Interviewer: The site features a phenylalanine in a loop of the target, a blue (type 1) copper domain-containing protein from the Patescibacteria group. The binder has 90 residues.

Target: MANESQPTTNTSETTKPNTVSIESFSFKPSEITVKAGTEVTWMNNDSVTHTVTSDTNAFESGELAAGETYKHTFEEIGTFAYHCTPHSSMTGKVTVQ

Starting binder: MSREELLEYLRKIADESESDEELMKALLEGEYSDQANLEVLTDFIKKQGNLEAAKKALDNFREENKGDDPKKVQSMADVYIVAIKEVENQ

In silico complex, binder last:
């Protein structure tokens, strides 16, 4: 069962694989490629709330407060574009293969 | 327009601005990217050298623009909050 889990505060200033940092109104890296079954972690390192919102409604973090993380496991092969809803210039993409 | 051309243009707007509120209003009307707005506002706040005045300017900006699109005003306020934080951390 994929764990979309509630946002969590603070744990790591991480360089772990399959982790996306949200900072300075950007997803870093903005594009990643993972295998099916991979859990991707977003960490909000900005001081304002962001979202991780699929362009196709495949996943949604809700409001991700400063210091919180969001995790989503990608089960299906494909390309999944996403954005931050209140800050629409913030875009990213996960390619699952 | 390239990112460098955009930033050069926005820096000219900042040079003509007499206050954080005036700059935020000009950026709000231009609908530039959050990243470009952040860079320009961070530099402006740093150049002014008065973080307490910057925090006051946020309140003033919200009041002066409360009749505008609330999503646009909130997005600009968010950018400014991050800019203040980045200056505080330097």
């Amino acid at each position: 069962m994929a764990n979309e889990s509630q946002p969590t505060t603070n744990t790591s200033e991480t360089t772990k694989p399959n982790t996306v940092s949200i900072e300075s109104f950007s997803f870093k890296p903005s594009e990643i490629t993972v295998k099916a079954g991979t859990e991707v972690t977003w960490m909000n390192n900005d001081s304002v709330t962001h979202t991780v919102t699929s362009d196709t409604n495949a996943f949604e973090s809700g409001e991700l407060a400063a210091g919180e993380t969001y995790k989503h496991t990608f089960e299906e092969i494909g390309t999944f574009a996403y954005h931050c809803t209140p800050h629409s210039s913030m875009t990213g993409k996960v390619t699952v293969q | 327009m390239s990112r460098e051309e955009l930033l050069e243009y926005l820096r000219k707007i900042a040079d003509e601005s007499e206050s954080d509120e005036e700059l935020m209003k000009a950026l709000l009307e231009g609908e530039y990217s959050d990243q470009a707005n952040l860079e320009v506002l961070t530099d402006f706040i740093k150049k002014q050298g008065n973080l307490e005045a910057a925090k006051k300017a946020l309140d003033n900006f919200r009041e002066e623009n409360k009749g505008d699109d609330p999503k646009k005003v909130q997005s600009m306020a968010d950018v400014y909050i991050v800019a203040i934080k980045e200056v505080e951390n330097q």

How do they meet?

Designer: Binder helices 3 and 5 lie against that phenylalanine, F25, and nearby target loops bearing V48, H87 and S89. Every structure here, and every gain, loss or tie, is a computational estimate rather than a measurement.

Interviewer: In the first round, how does D78Y+K85D look for binding?

Designer: Poor; predicted binding deteriorates sharply. On helix 5, D78 touches the target's F25 and V48 and hydrogen-bonds to its H87, while K85 rests against its S47. The variant has no reliable placement, and either edit could be responsible.

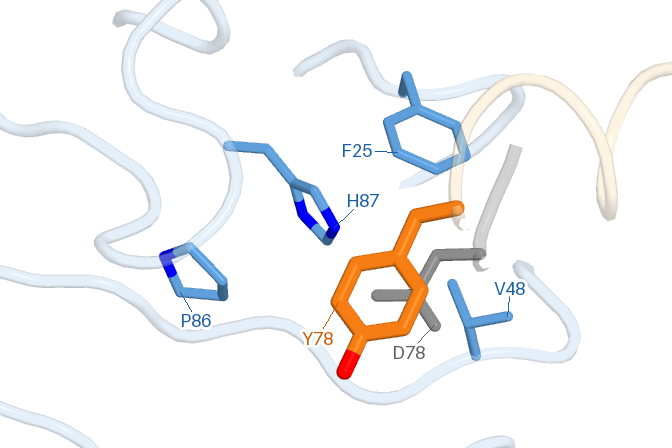
D78Y near target F25, V48, P86 and H87, with the old side chain gray, the new one orange and target residues blue. In every panel, a dashed line is a polar contact in that particular model; the discussion ignores those that don't recur across predictions.

Interviewer: True or false: Q35R+K85A binds less tightly than the running best, still the starting design.

Designer: True, as modelled. Q35, on helix 3, hydrogen-bonds to the target's F25 backbone and S89. Arginine loses both bonds, and alanine at 85 only grazes the target's S47. The missing bonds are a plausible cause, though the edits aren't separated.

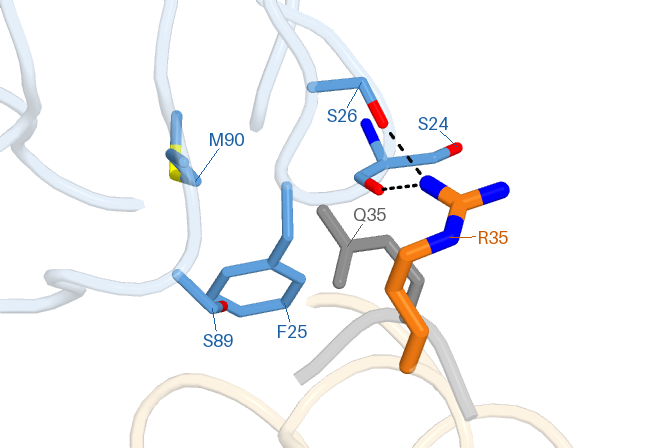
Q35R beside target S24, F25, S26, S89 and M90.

Interviewer: If D78Y+K85Y were made, would binding suffer?

Designer: Yes, badly, the prediction says. The model again can't settle on a bound arrangement. Both pairs containing D78Y trade a small hydrogen-bonding acid for a bulky ring, which casts suspicion on that edit without isolating it.

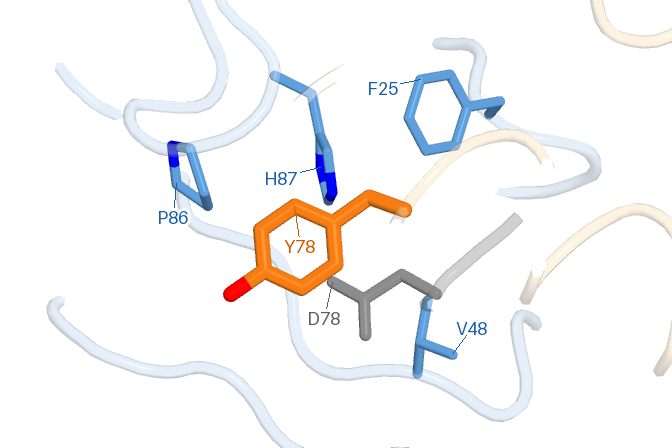
D78Y with target F25, V48, P86 and H87.

Interviewer: Any binding benefit from V82Y?

Designer: None. It's a major predicted liability. The binder's V82, on helix 5, nestles against the target's F25 and V48. With tyrosine there is no dependable pose, perhaps because the ring outgrows that space.

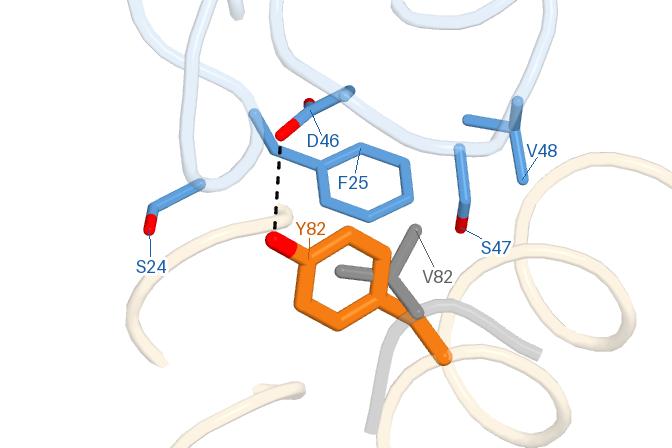
V82Y amid target S24, F25, D46, S47 and V48.

Interviewer: Could you tell me whether V82T makes this a weaker binder?

Designer: Yes, weaker by the computation, though less drastically than tyrosine. Its placement is also uncertain. Threonine keeps valine's shape but swaps a methyl for a hydroxyl, so I infer that this spot needs a side chain both compact and nonpolar.

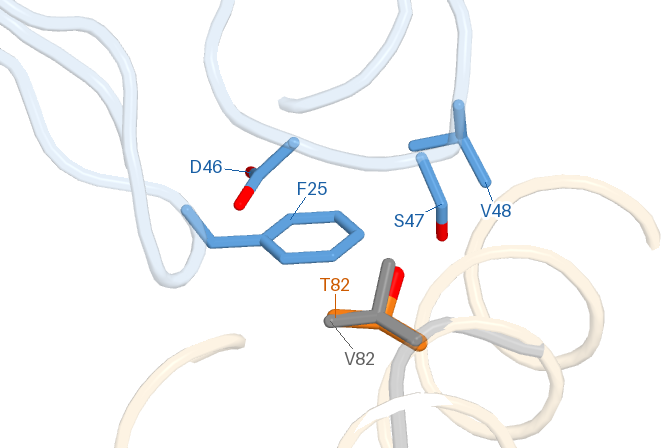
V82T near target F25, D46, S47 and V48.

Interviewer: Does D78L render the binder less effective?

Designer: Yes, far less effective in the prediction, with no trustworthy pose. Leucine is close to aspartate in shape but cannot hydrogen-bond to the target's H87. Since this edit stands alone, it suggests the polar group matters, even beside two greasy target residues.

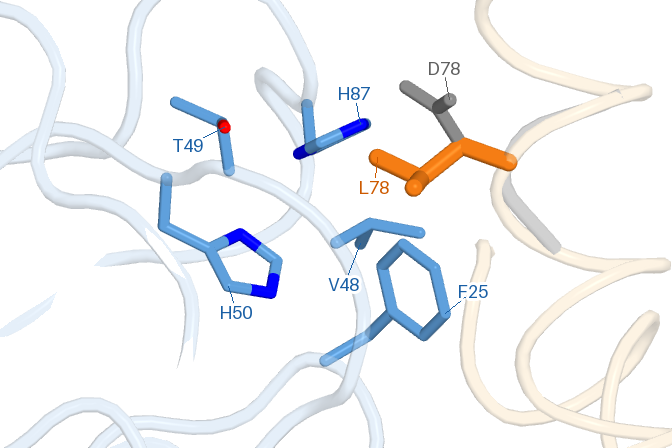
D78L laid onto the earlier design's pose, with target F25, V48, T49, H50 and H87.

Interviewer: How does S75V+K85A look?

Designer: Promising: predicted binding improves, and this becomes the running best. On helix 5, S75 only skims the target's P86 and H87, whereas valine sits against H87. A85 nearly lets go of the target's S47. Elsewhere, the binder's V82 gains contact with target D46, and its Q35 loses the bond to target S89. Covering the histidine ring may help, but neither edit can claim the credit alone.

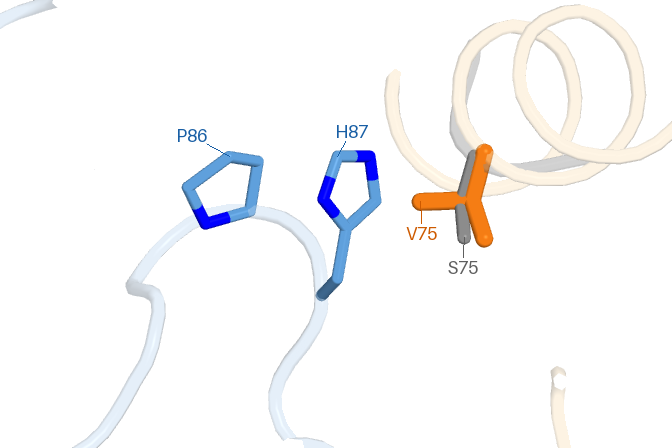
S75V beside target P86 and H87.

Interviewer: True or false: adding A85N makes it bind less tightly than the running best.

Designer: False; computed binding is roughly equal, so alanine stays. Asparagine restores contact with the target's S47, but that contact apparently counts for little.

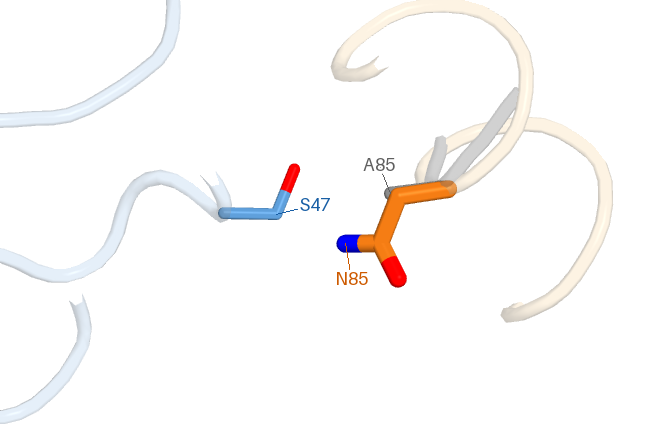
A85N next to target S47.

Interviewer: If Q35Y were made, would binding suffer?

Designer: Yes, it's expected to suffer greatly, and no convincing pose emerges. Glutamine's slim amide still bonds to the target's F25 backbone in the running best. Tyrosine, like arginine earlier, is larger and may be unable to reproduce that geometry.

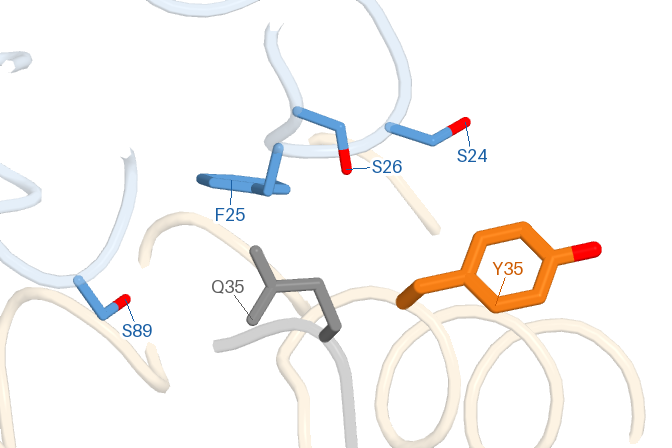
Q35Y with target S24, F25, S26 and S89.

Interviewer: Any benefit from E86K?

Designer: Yes, a predicted benefit, and it joins the running best. At this helix 5 position, glutamate and lysine both hydrogen-bond to the target's S24, whose hydroxyl can donate or accept. The charge reverses, but the contacts don't explain the gain.

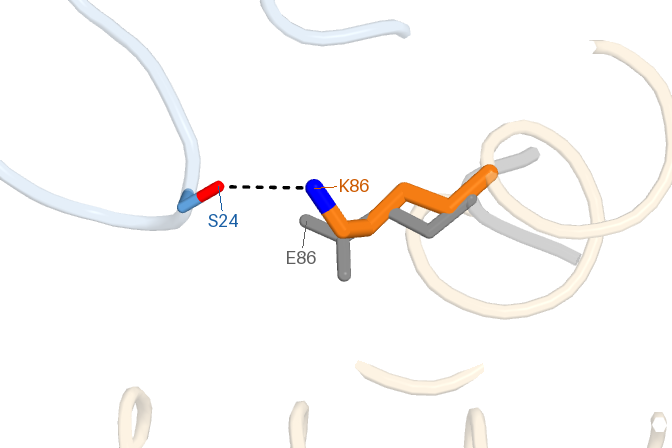
E86K beside target S24.

Interviewer: I wonder whether D78Y+I81F makes this a weaker binder.

Designer: Yes, much weaker as modelled, with no credible placement. Aspartate's bond to the target's H87 is given up again, while I81, which leans on target V48 from helix 5, becomes bulkier. Because D78Y comes with it, this says little about phenylalanine at 81.

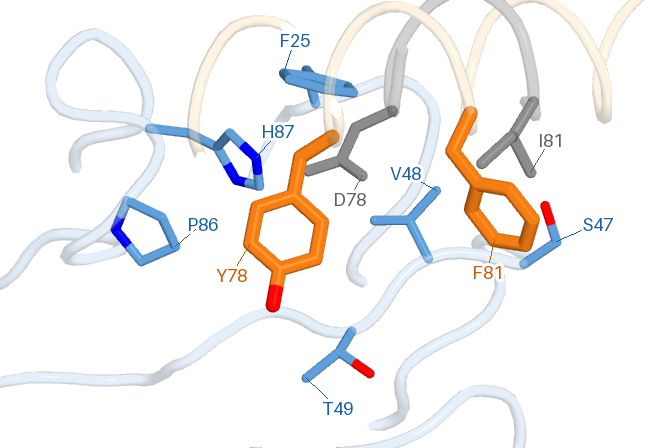
D78Y+I81F among target F25, S47, V48, T49, P86 and H87.

Interviewer: Does I81E render the binder less effective?

Designer: Yes, less effective by prediction. Glutamate still touches the target's V48, but a charged group is probably a poorer partner for valine than isoleucine is. Keeping a contact doesn't guarantee keeping its value.

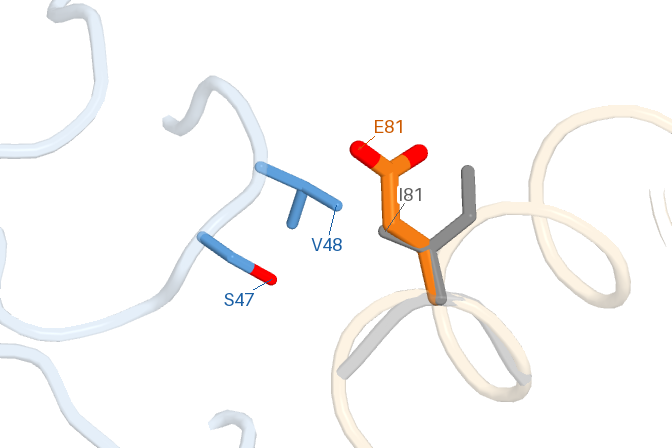
I81E near target S47 and V48.

Interviewer: How does D34E look for binding?

Designer: Promising: modelled binding improves, making this the running best. On helix 3, D34 touches the target's F25 and hydrogen-bonds to its S89. Glutamate keeps both, reaches H87, and adds hydrogen bonds to the backbone of S88 and S89. The binder's Q35 also regains its bond to target S89. One extra methylene seems to bring the carboxylate within reach of the loop's backbone amides.

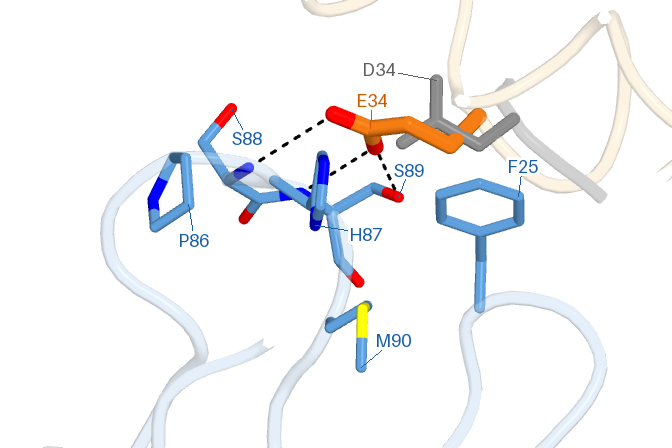
D34E against target F25, P86, H87, S88, S89 and M90.

Interviewer: True or false: E34G binds less tightly than the running best.

Designer: True, far less tightly in the prediction. Glycine loses glutamate's hydrogen bonds and merely brushes the target's F25 and S89. The binder's Q35 exchanges its two bonds for one to target S26, and its D78 gains packing against target H87, evidently without compensating. Glycine may also loosen the helix.

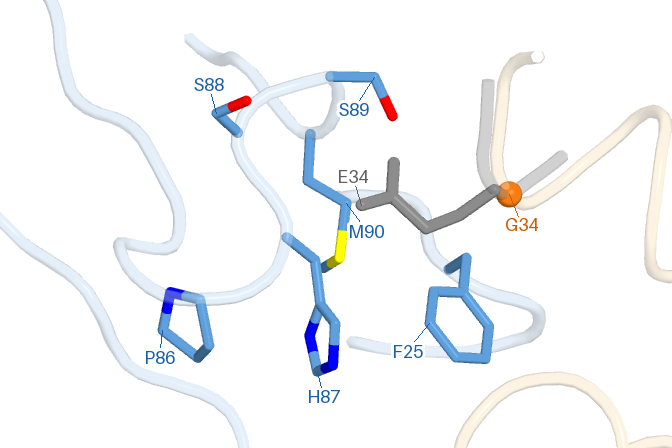
E34G with target F25, P86, H87, S88, S89 and M90.

Interviewer: If E34A were made, would binding suffer?

Designer: Yes, predicted binding falls steeply. Alanine still touches the target's F25 but makes none of glutamate's hydrogen bonds. Since alanine suits helices well, the missing carboxylate explains these two losses better than flexibility does.

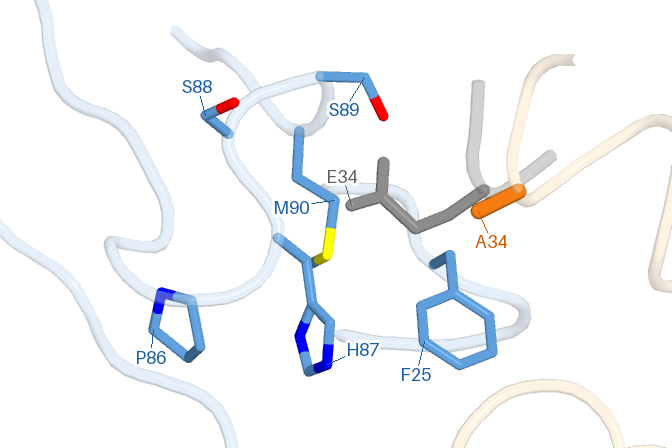
E34A near target F25, P86, H87, S88, S89 and M90.

Interviewer: Any benefit from D78V?

Designer: None. It's a severe liability in the model, leaving the pose unresolved. Valine, like leucine, cannot hydrogen-bond to the target's H87, and its smaller size brings no rescue. That points to aspartate's chemistry more than to crowding alone.

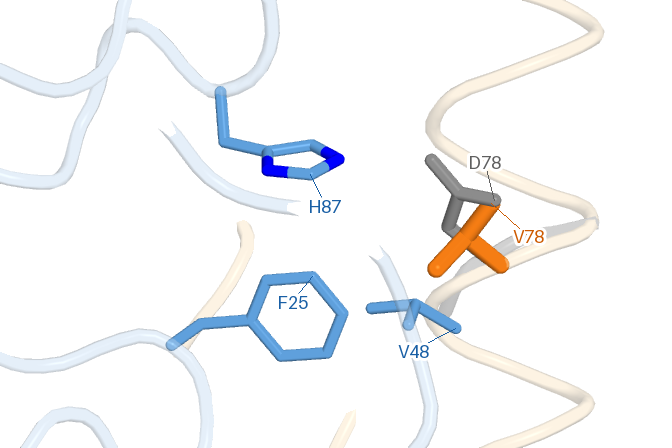
D78V laid onto the earlier design's pose, with target F25, V48 and H87.

Interviewer: Which design comes out best overall?

Designer: The one carrying D34E+S75V+K85A+E86K. It is predicted to bind far better than the start, with a confidently modelled interface.

Final binder: MSREELLEYLRKIADESESDEELMKALLEGEYSEQANLEVLTDFIKKQGNLEAAKKALDNFREENKGDDPKKVQVMADVYIVAIAKVENQ

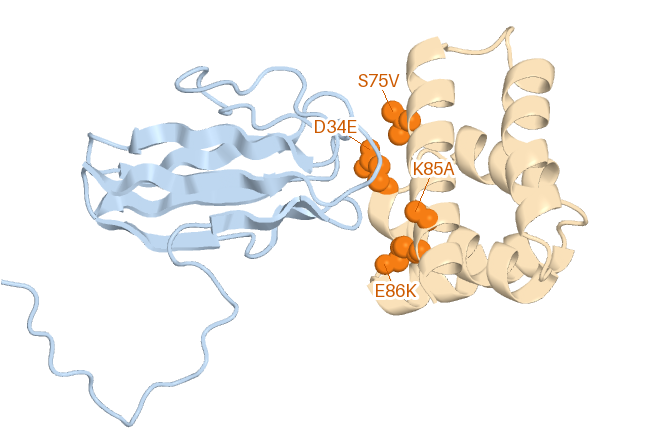
The final complex, target pale blue and binder pale orange, with side chains that differ from the start as orange spheres.

Interviewer: So what does this target want from a binder?

Designer: The predictions favor a compact nonpolar patch alongside well-placed hydrogen bonds. On the binder, that means glutamate at 34 to reach the target's S88 and S89 backbone, glutamine at 35 for its F25 backbone, and aspartate at 78 for its H87. Valine at 82 and isoleucine at 81 cover the target's V48, with V82 also meeting F25.

Lysine is preferred to glutamate at binder position 86, and valine at 75 is favored in combination with alanine at 85, where asparagine does equally well. The binder's L38 and V79 touch target S24 and F25 respectively, but remain untested. The predictions argue against stripping the acid from 34 or 78, putting tyrosine at 35 or 82, and introducing polar groups at 81 or 82.